Engineer: The target is 7,8-dihydroneopterin aldolase: MDAIIIEGLKVETVIGCFNWERQIIQPLMLDLTIHNDLSRAAESDKLEDTLNYAQICELSAQAIQQAKPELIEHAANLVLQCLFETFPSIEKITITIRKPAIIAEANAVGIRLERTRNNFCARPSE
The starting minibinder is: NSPESQREMLMFLRYVKNRYRLMKRQGSSEGELRRLVRTHPGYHKRIFGAPDMTDEEFLRLILNA

Predicted starting complex, target first:
Amino acid sequence: MDAIIIEGLKVETVIGCFNWERQIIQPLMLDLTIHNDLSRAAESDKLEDTLNYAQICELSAQAIQQAKPELIEHAANLVLQCLFETFPSIEKITITIRKPAIIAEANAVGIRLERTRNNFCARPSE
Amino acid sequence: NSPESQREMLMFLRYVKNRYRLMKRQGSSEGELRRLVRTHPGYHKRIFGAPDMTDEEFLRLILNA
Repeated sequence: MDAIIIEGLKVETVIGCFNWERQIIQPLMLDLTIHNDLSRAAESDKLEDTLNYAQICELSAQAIQQAKPELIEHAANLVLQCLFETFPSIEKITITIRKPAIIAEANAVGIRLERTRNNFCARPSE
Repeated sequence: NSPESQREMLMFLRYVKNRYRLMKRQGSSEGELRRLVRTHPGYHKRIFGAPDMTDEEFLRLILNA
């Protein structure tokens, strides 16, 4: 399946549960795989036939930065919500968020979520 | 200062030290670490009760922790 790939997007934000974390800016590293039919853009060479990659990055960063989440799982969910709502043609998104320096022996700890539009949009939180 | 406040301080110092070690391993410069310390000047005042501490003094505290 065709995909737009964004690797190593650095998002500086308030993130975490501890009081000291609420007081500082930490980097998150995002990887996004955005499944979208790229056939039209590949054939036409027209910008309007594909998604604005810069806008995707900006919206993803803003969704996290405005919310200042405690959990990186929630940060990932906010990005998914924002992108599915903004870009109707996106079919599936895989997001990985890494939080560096939390464990001395590891470069980062992180999570990966994968959601289709139908699965994500059809699951109201109640 | 409470035991909870001291625990928070030690966690923060450990985090910054881990950031320094990671950045150094990845080839980051000393200037980049100093920038990190400068972006948190209000935190050392609120947590450590040291409003007159300079950025350089705070950096030494981090590197020696």

Analyst: All structures and binding changes here are computed, with none confirmed by measurement.

Engineer: What does F12S/L22E, in the binder's first helix, do?

Analyst: Predicted affinity falls sharply. Phe12 lay against the target's Trp20 and Ile24, and Leu22 against its Asn107. With small polar and charged replacements, no reliable binding pose emerges. Lost hydrophobic packing is a plausible cause, though the two effects can't be separated.

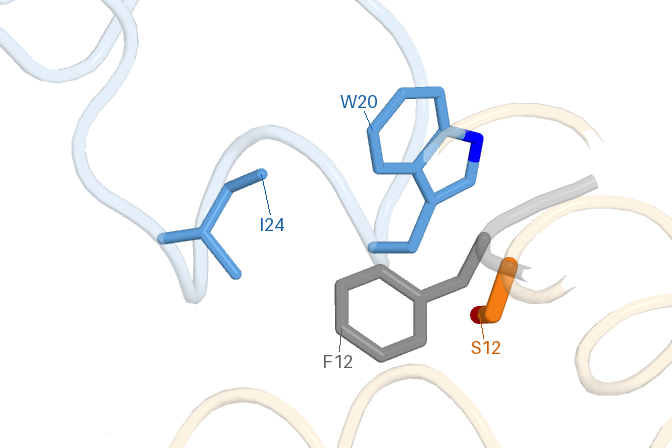
F12S overlaid on the earlier pose near Trp20 and Ile24, with the old side chain gray, the new orange and target residues blue. Only one of the repeated predictions is pictured each time, with dashes for its possible hydrogen bonds; a bond that most other predictions lack is treated as absent in the text.

Engineer: And Y15G, in the same helix?

Analyst: It is predicted to bind far worse. Tyr15 reaches the target's Trp20, Ile24, Gln26, Ala101 and Ile102. Glycine leaves that surface uncovered and can destabilize a helix, which may explain why the complex becomes uncertain.

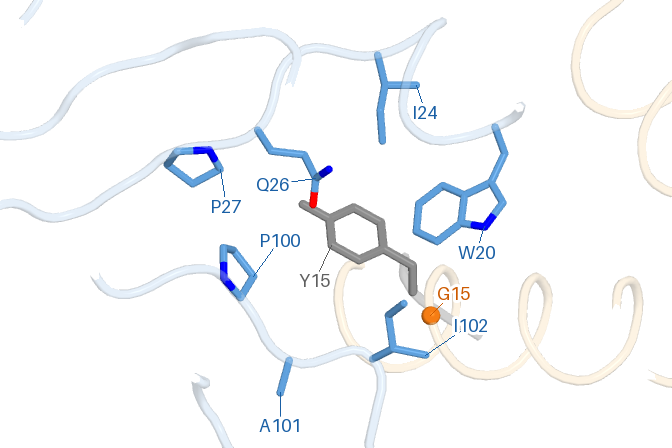
Y15G with target residues including Trp20, Ile24, Gln26, Ala101 and Ile102.

Engineer: What about Y43F in the second helix?

Analyst: The predicted effect is negative. Tyr43 hydrogen-bonds to the backbone of the target's Trp20 and packs against Trp20, Gln23 and Ile24. Phenylalanine keeps the last two but loses both links to Trp20, suggesting that the hydroxyl helps seat the ring.

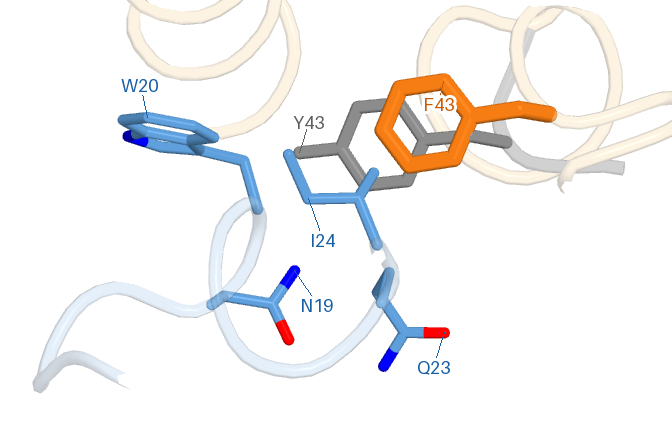
Y43F beside the target's Asn19, Trp20, Gln23 and Ile24.

Engineer: How does F12L/I47V compare?

Analyst: Predicted affinity is about level, so the starting design remains the incumbent. Leu12 still touches the target's Trp20 but not Ile24, and neither residue at binder position 47 makes steady contact. A sizeable aliphatic side chain seems adequate at 12, at least in this pairing.

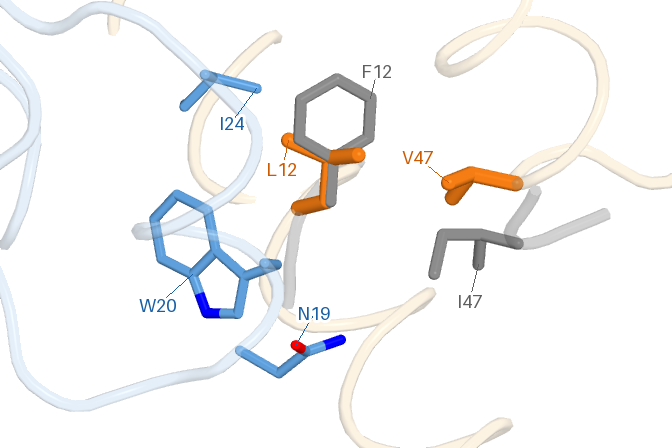
F12L and I47V with the target's Asn19, Trp20 and Ile24.

Engineer: What happens with V37I/N64R, in the second and third helices?

Analyst: It comes out far ahead in the prediction and becomes the incumbent. Neither position steadily touches the target, before or after. However, the binder's Ile47 now packs against the target's Trp20 and Gln23, which Tyr43 relinquishes, and the binder's Phe48 also reaches Trp20. The second helix may have resettled to cover the tryptophan better, but neither substitution can be credited individually.

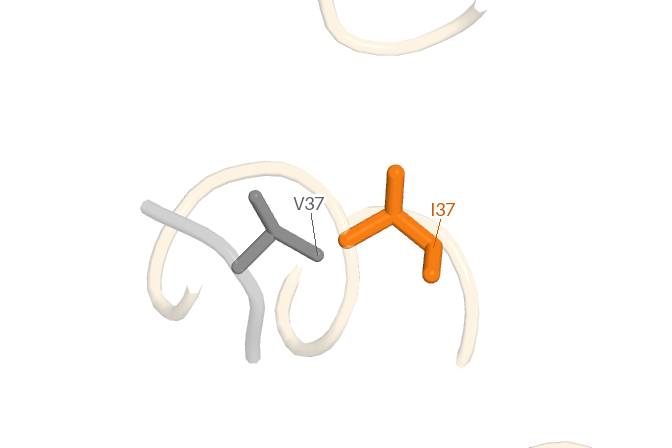
V37I, with no target residue close enough to draw.

Engineer: Building on that, what about Q6E/G49E, in the first helix and a loop?

Analyst: The predicted effect is strongly negative. Neither site contacts the target, yet the binder's Ile47 leaves Trp20 and Gln23, and Tyr43 leaves Ile24. Its Leu36 and Pro41 meet Ile24 and Gln23 instead, while its Glu32 nears the target's like-charged Glu12. That suggests a less favorable seating.

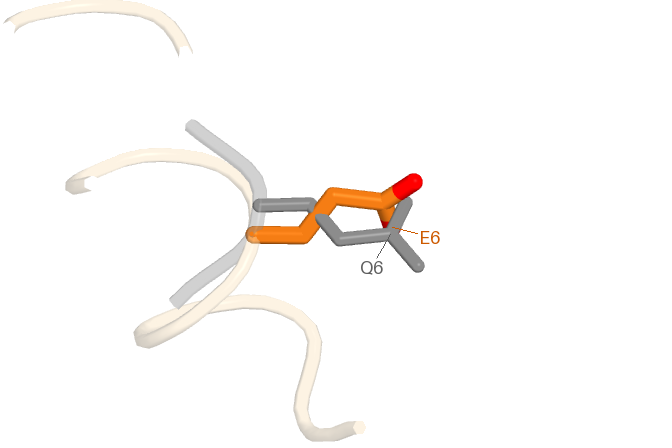
Q6E, with no target residue within drawing range.

Engineer: And the loop substitutions S28A/A50P?

Analyst: They come out behind in the prediction. Both sit off the interface, but the binder's Phe48 loses the target's Trp20. Proline restricts the backbone and might displace nearby Phe48, though S28A could also contribute.

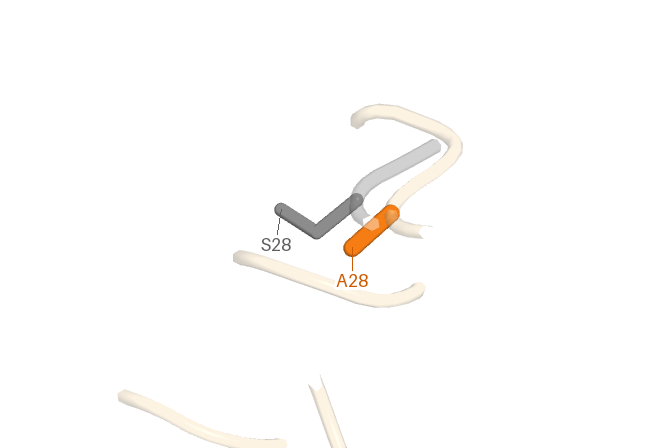
S28A, shown without any nearby target residue.

Engineer: What does N18V/Y43I give?

Analyst: A large fall in predicted affinity. The binder's Asn18 hydrogen-bonded to the backbone of the target's Ala101 and touched Ala101 and Ala104, while Tyr43 rested on Ile24. The variant has no dependable pose. Valine's side chain cannot make that bond, and isoleucine lacks the ring, so either could be responsible.

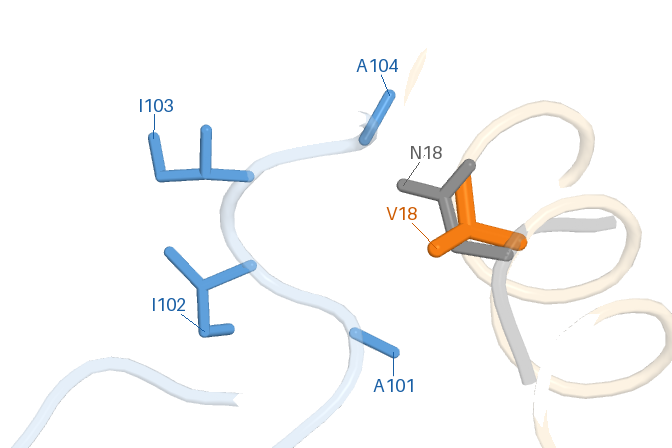
N18V beside the target's Ala101, Ile102, Ile103 and Ala104.

Engineer: How does V16A in the first helix fare?

Analyst: It is predicted to bind much worse. Neither side chain holds a target contact, but the binder's Ile47 and Phe48 come off Trp20, and Ile47 off Gln23. Its Tyr43 and Arg46 engage Gln23 instead. Perhaps valine's bulk supports the arrangement of the helices.

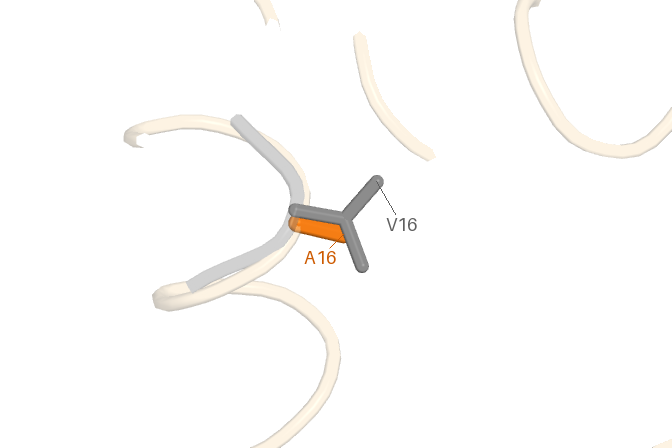
V16A, with no target residue near enough to show.

Engineer: Next is H44Y/A65V, in the second helix and at the C-terminus.

Analyst: Predicted affinity drops steeply. Neither position touches the target steadily. The binder's Glu32 gains a salt bridge to the target's Lys10, and its His40 a hydrogen bond to the Gln23 backbone. Meanwhile Tyr43 loses Ile24, and Ile47 loses Trp20 and Gln23. The new polar links apparently don't repay the lost packing.

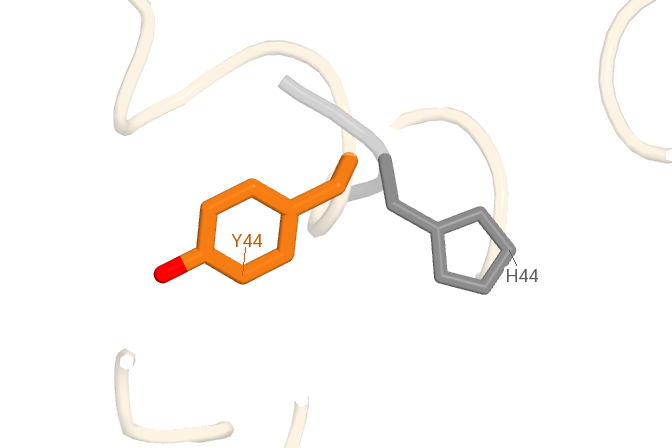
H44Y, with no target residue in drawing distance.

Engineer: What about E8R/Y15V, both in the first helix?

Analyst: That falls far behind in the prediction. The binder's Glu8 packed against the target's Trp20 and hydrogen-bonded to its backbone, while Tyr15 spanned the surface from Trp20 to Ile102. No convincing pose remains. Valine, like glycine, is probably too small at 15, but the charge reversal could also hurt.

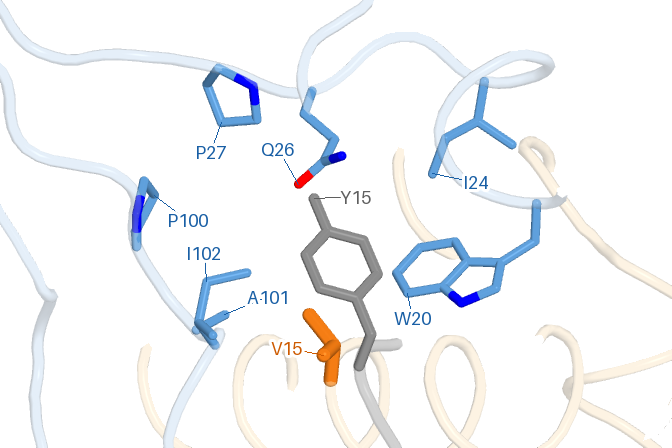
Y15V overlaid on the earlier pose, with target residues including Trp20, Ile24, Gln26 and Ile102.

Engineer: And S5N, near the start of that helix?

Analyst: The predicted effect is negative. The binder's Ile47 and Phe48 both lose the target's Trp20, although position 5 makes no steady contact in either form. The contacts don't reveal how the change spreads.

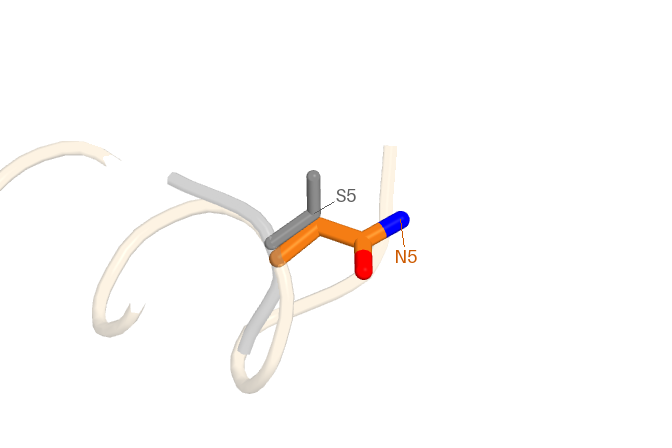
S5N, without a target residue close enough to display.

Engineer: What does N18F do?

Analyst: Predicted affinity falls heavily. The binder's Asn18 fitted against the target's Ala101 and Ala104, and with phenylalanine the pose becomes unreliable. Like valine, it cannot offer a side-chain hydrogen bond to the Ala101 backbone, and its ring may also crowd that loop.

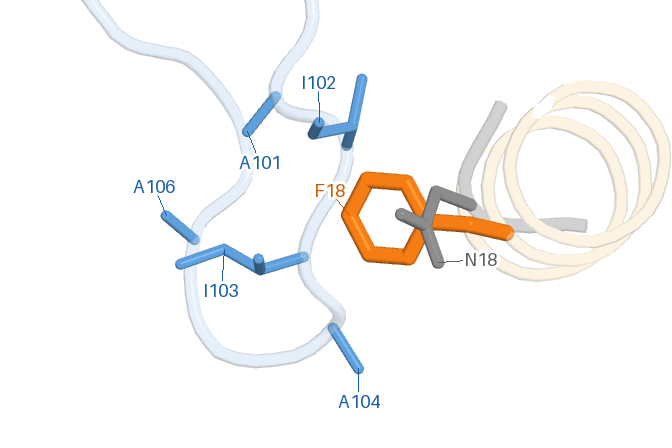
N18F with the target's Ala101 through Ala104 and Ala106.

Engineer: How about F12M/L22F?

Analyst: The pair is predicted to bind far worse. Phe12 covered the target's Trp20 and Ile24, and Leu22 met Asn107, but the variant finds no trustworthy placement. Both replacements are hydrophobic, so shape may matter, though I can't tell at which site.

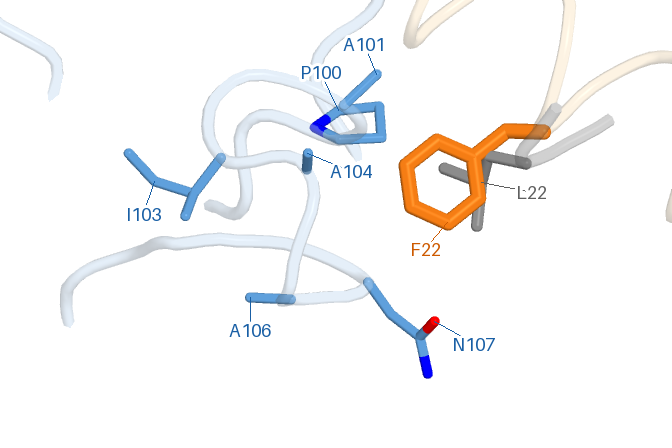
L22F near target residues including Ala101, Ala104 and Asn107.

Engineer: And F12S alone?

Analyst: It comes out far behind in the prediction. Ser12 still touches the target's Trp20 but loses Ile24. The binder's Ile47 and Phe48 also leave Trp20, Ile47 leaves Gln23, and Tyr43 returns to Trp20. Since the leucine variant lost Ile24 without a predicted penalty, missing hydrophobic bulk beside Trp20 is the likelier explanation.

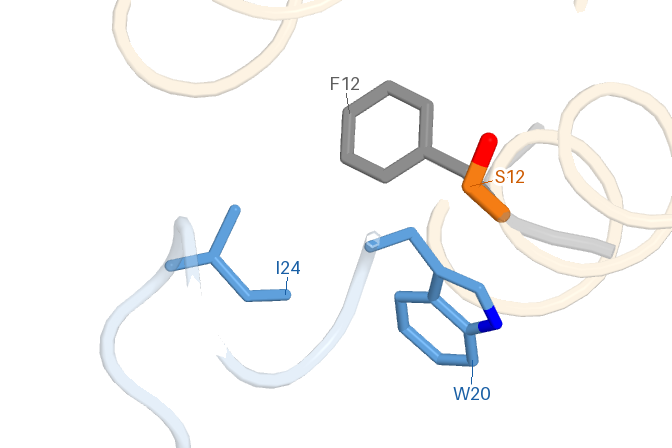
F12S next to the target's Trp20 and Ile24.

Engineer: What does P41K do in the second helix?

Analyst: Predicted affinity rises, making this the incumbent. Neither proline nor lysine contacts the target steadily, but the binder's Tyr43 gains a hydrogen bond to the backbone of the target's Ile25. Removing proline's constraint may let the helix position that hydroxyl better.

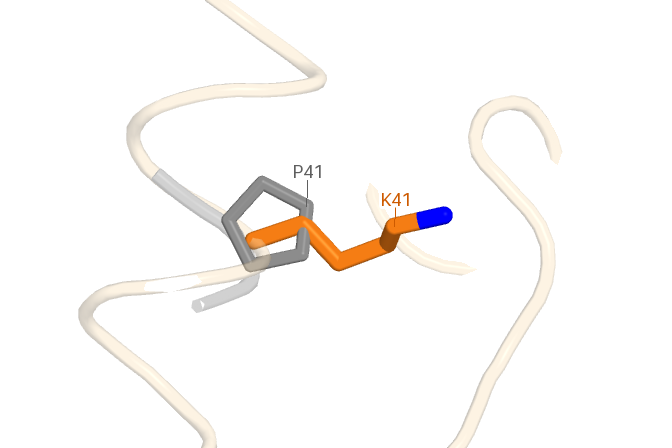
P41K, with no target residue close enough to appear.

Engineer: Which design is best overall?

Analyst: The one carrying V37I/P41K/N64R, predicted to bind far better than the start, with a confidently modelled interface: NSPESQREMLMFLRYVKNRYRLMKRQGSSEGELRRLIRTHKGYHKRIFGAPDMTDEEFLRLILRA

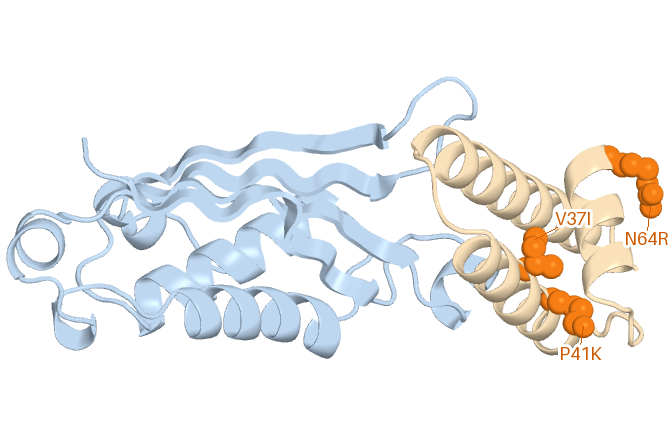
The final complex, with the target pale blue, the binder pale orange and side chains differing from the start as orange spheres.

Engineer: So what does this target want from a binder?

Analyst: The predictions favor hydrophobic cover around the target's Trp20 and Ile24, supported by hydrogen bonds to exposed backbone. On the binder's first helix, that means a large aromatic at 15, as in Tyr15, and bulk at 12, where phenylalanine serves and leucine seems tolerated. Asn18 supplies a compact donor for the Ala101 backbone, and Glu8 bonds to the backbone of Asn19 and Trp20.

The binder's Met11 meets the target's Phe18, Arg19 meets Pro27 and Ala101, and Leu22 and Arg25 meet Asn107, though none was varied alone. On the second helix, the predictions favor tyrosine at 43 for its ring and hydroxyl, and a seating that puts Ile47 against Trp20 and Gln23, with Arg46 bonded to the Gln23 backbone.

They disfavor small residues at binder positions 12, 15 and 16, hydrophobic replacements for Asn18, and changes that pull Ile47 or Phe48 off Trp20, even when polar contacts appear in exchange. Positions off the interface deserve attention too, since both predicted gains come from substitutions that make no steady target contact themselves.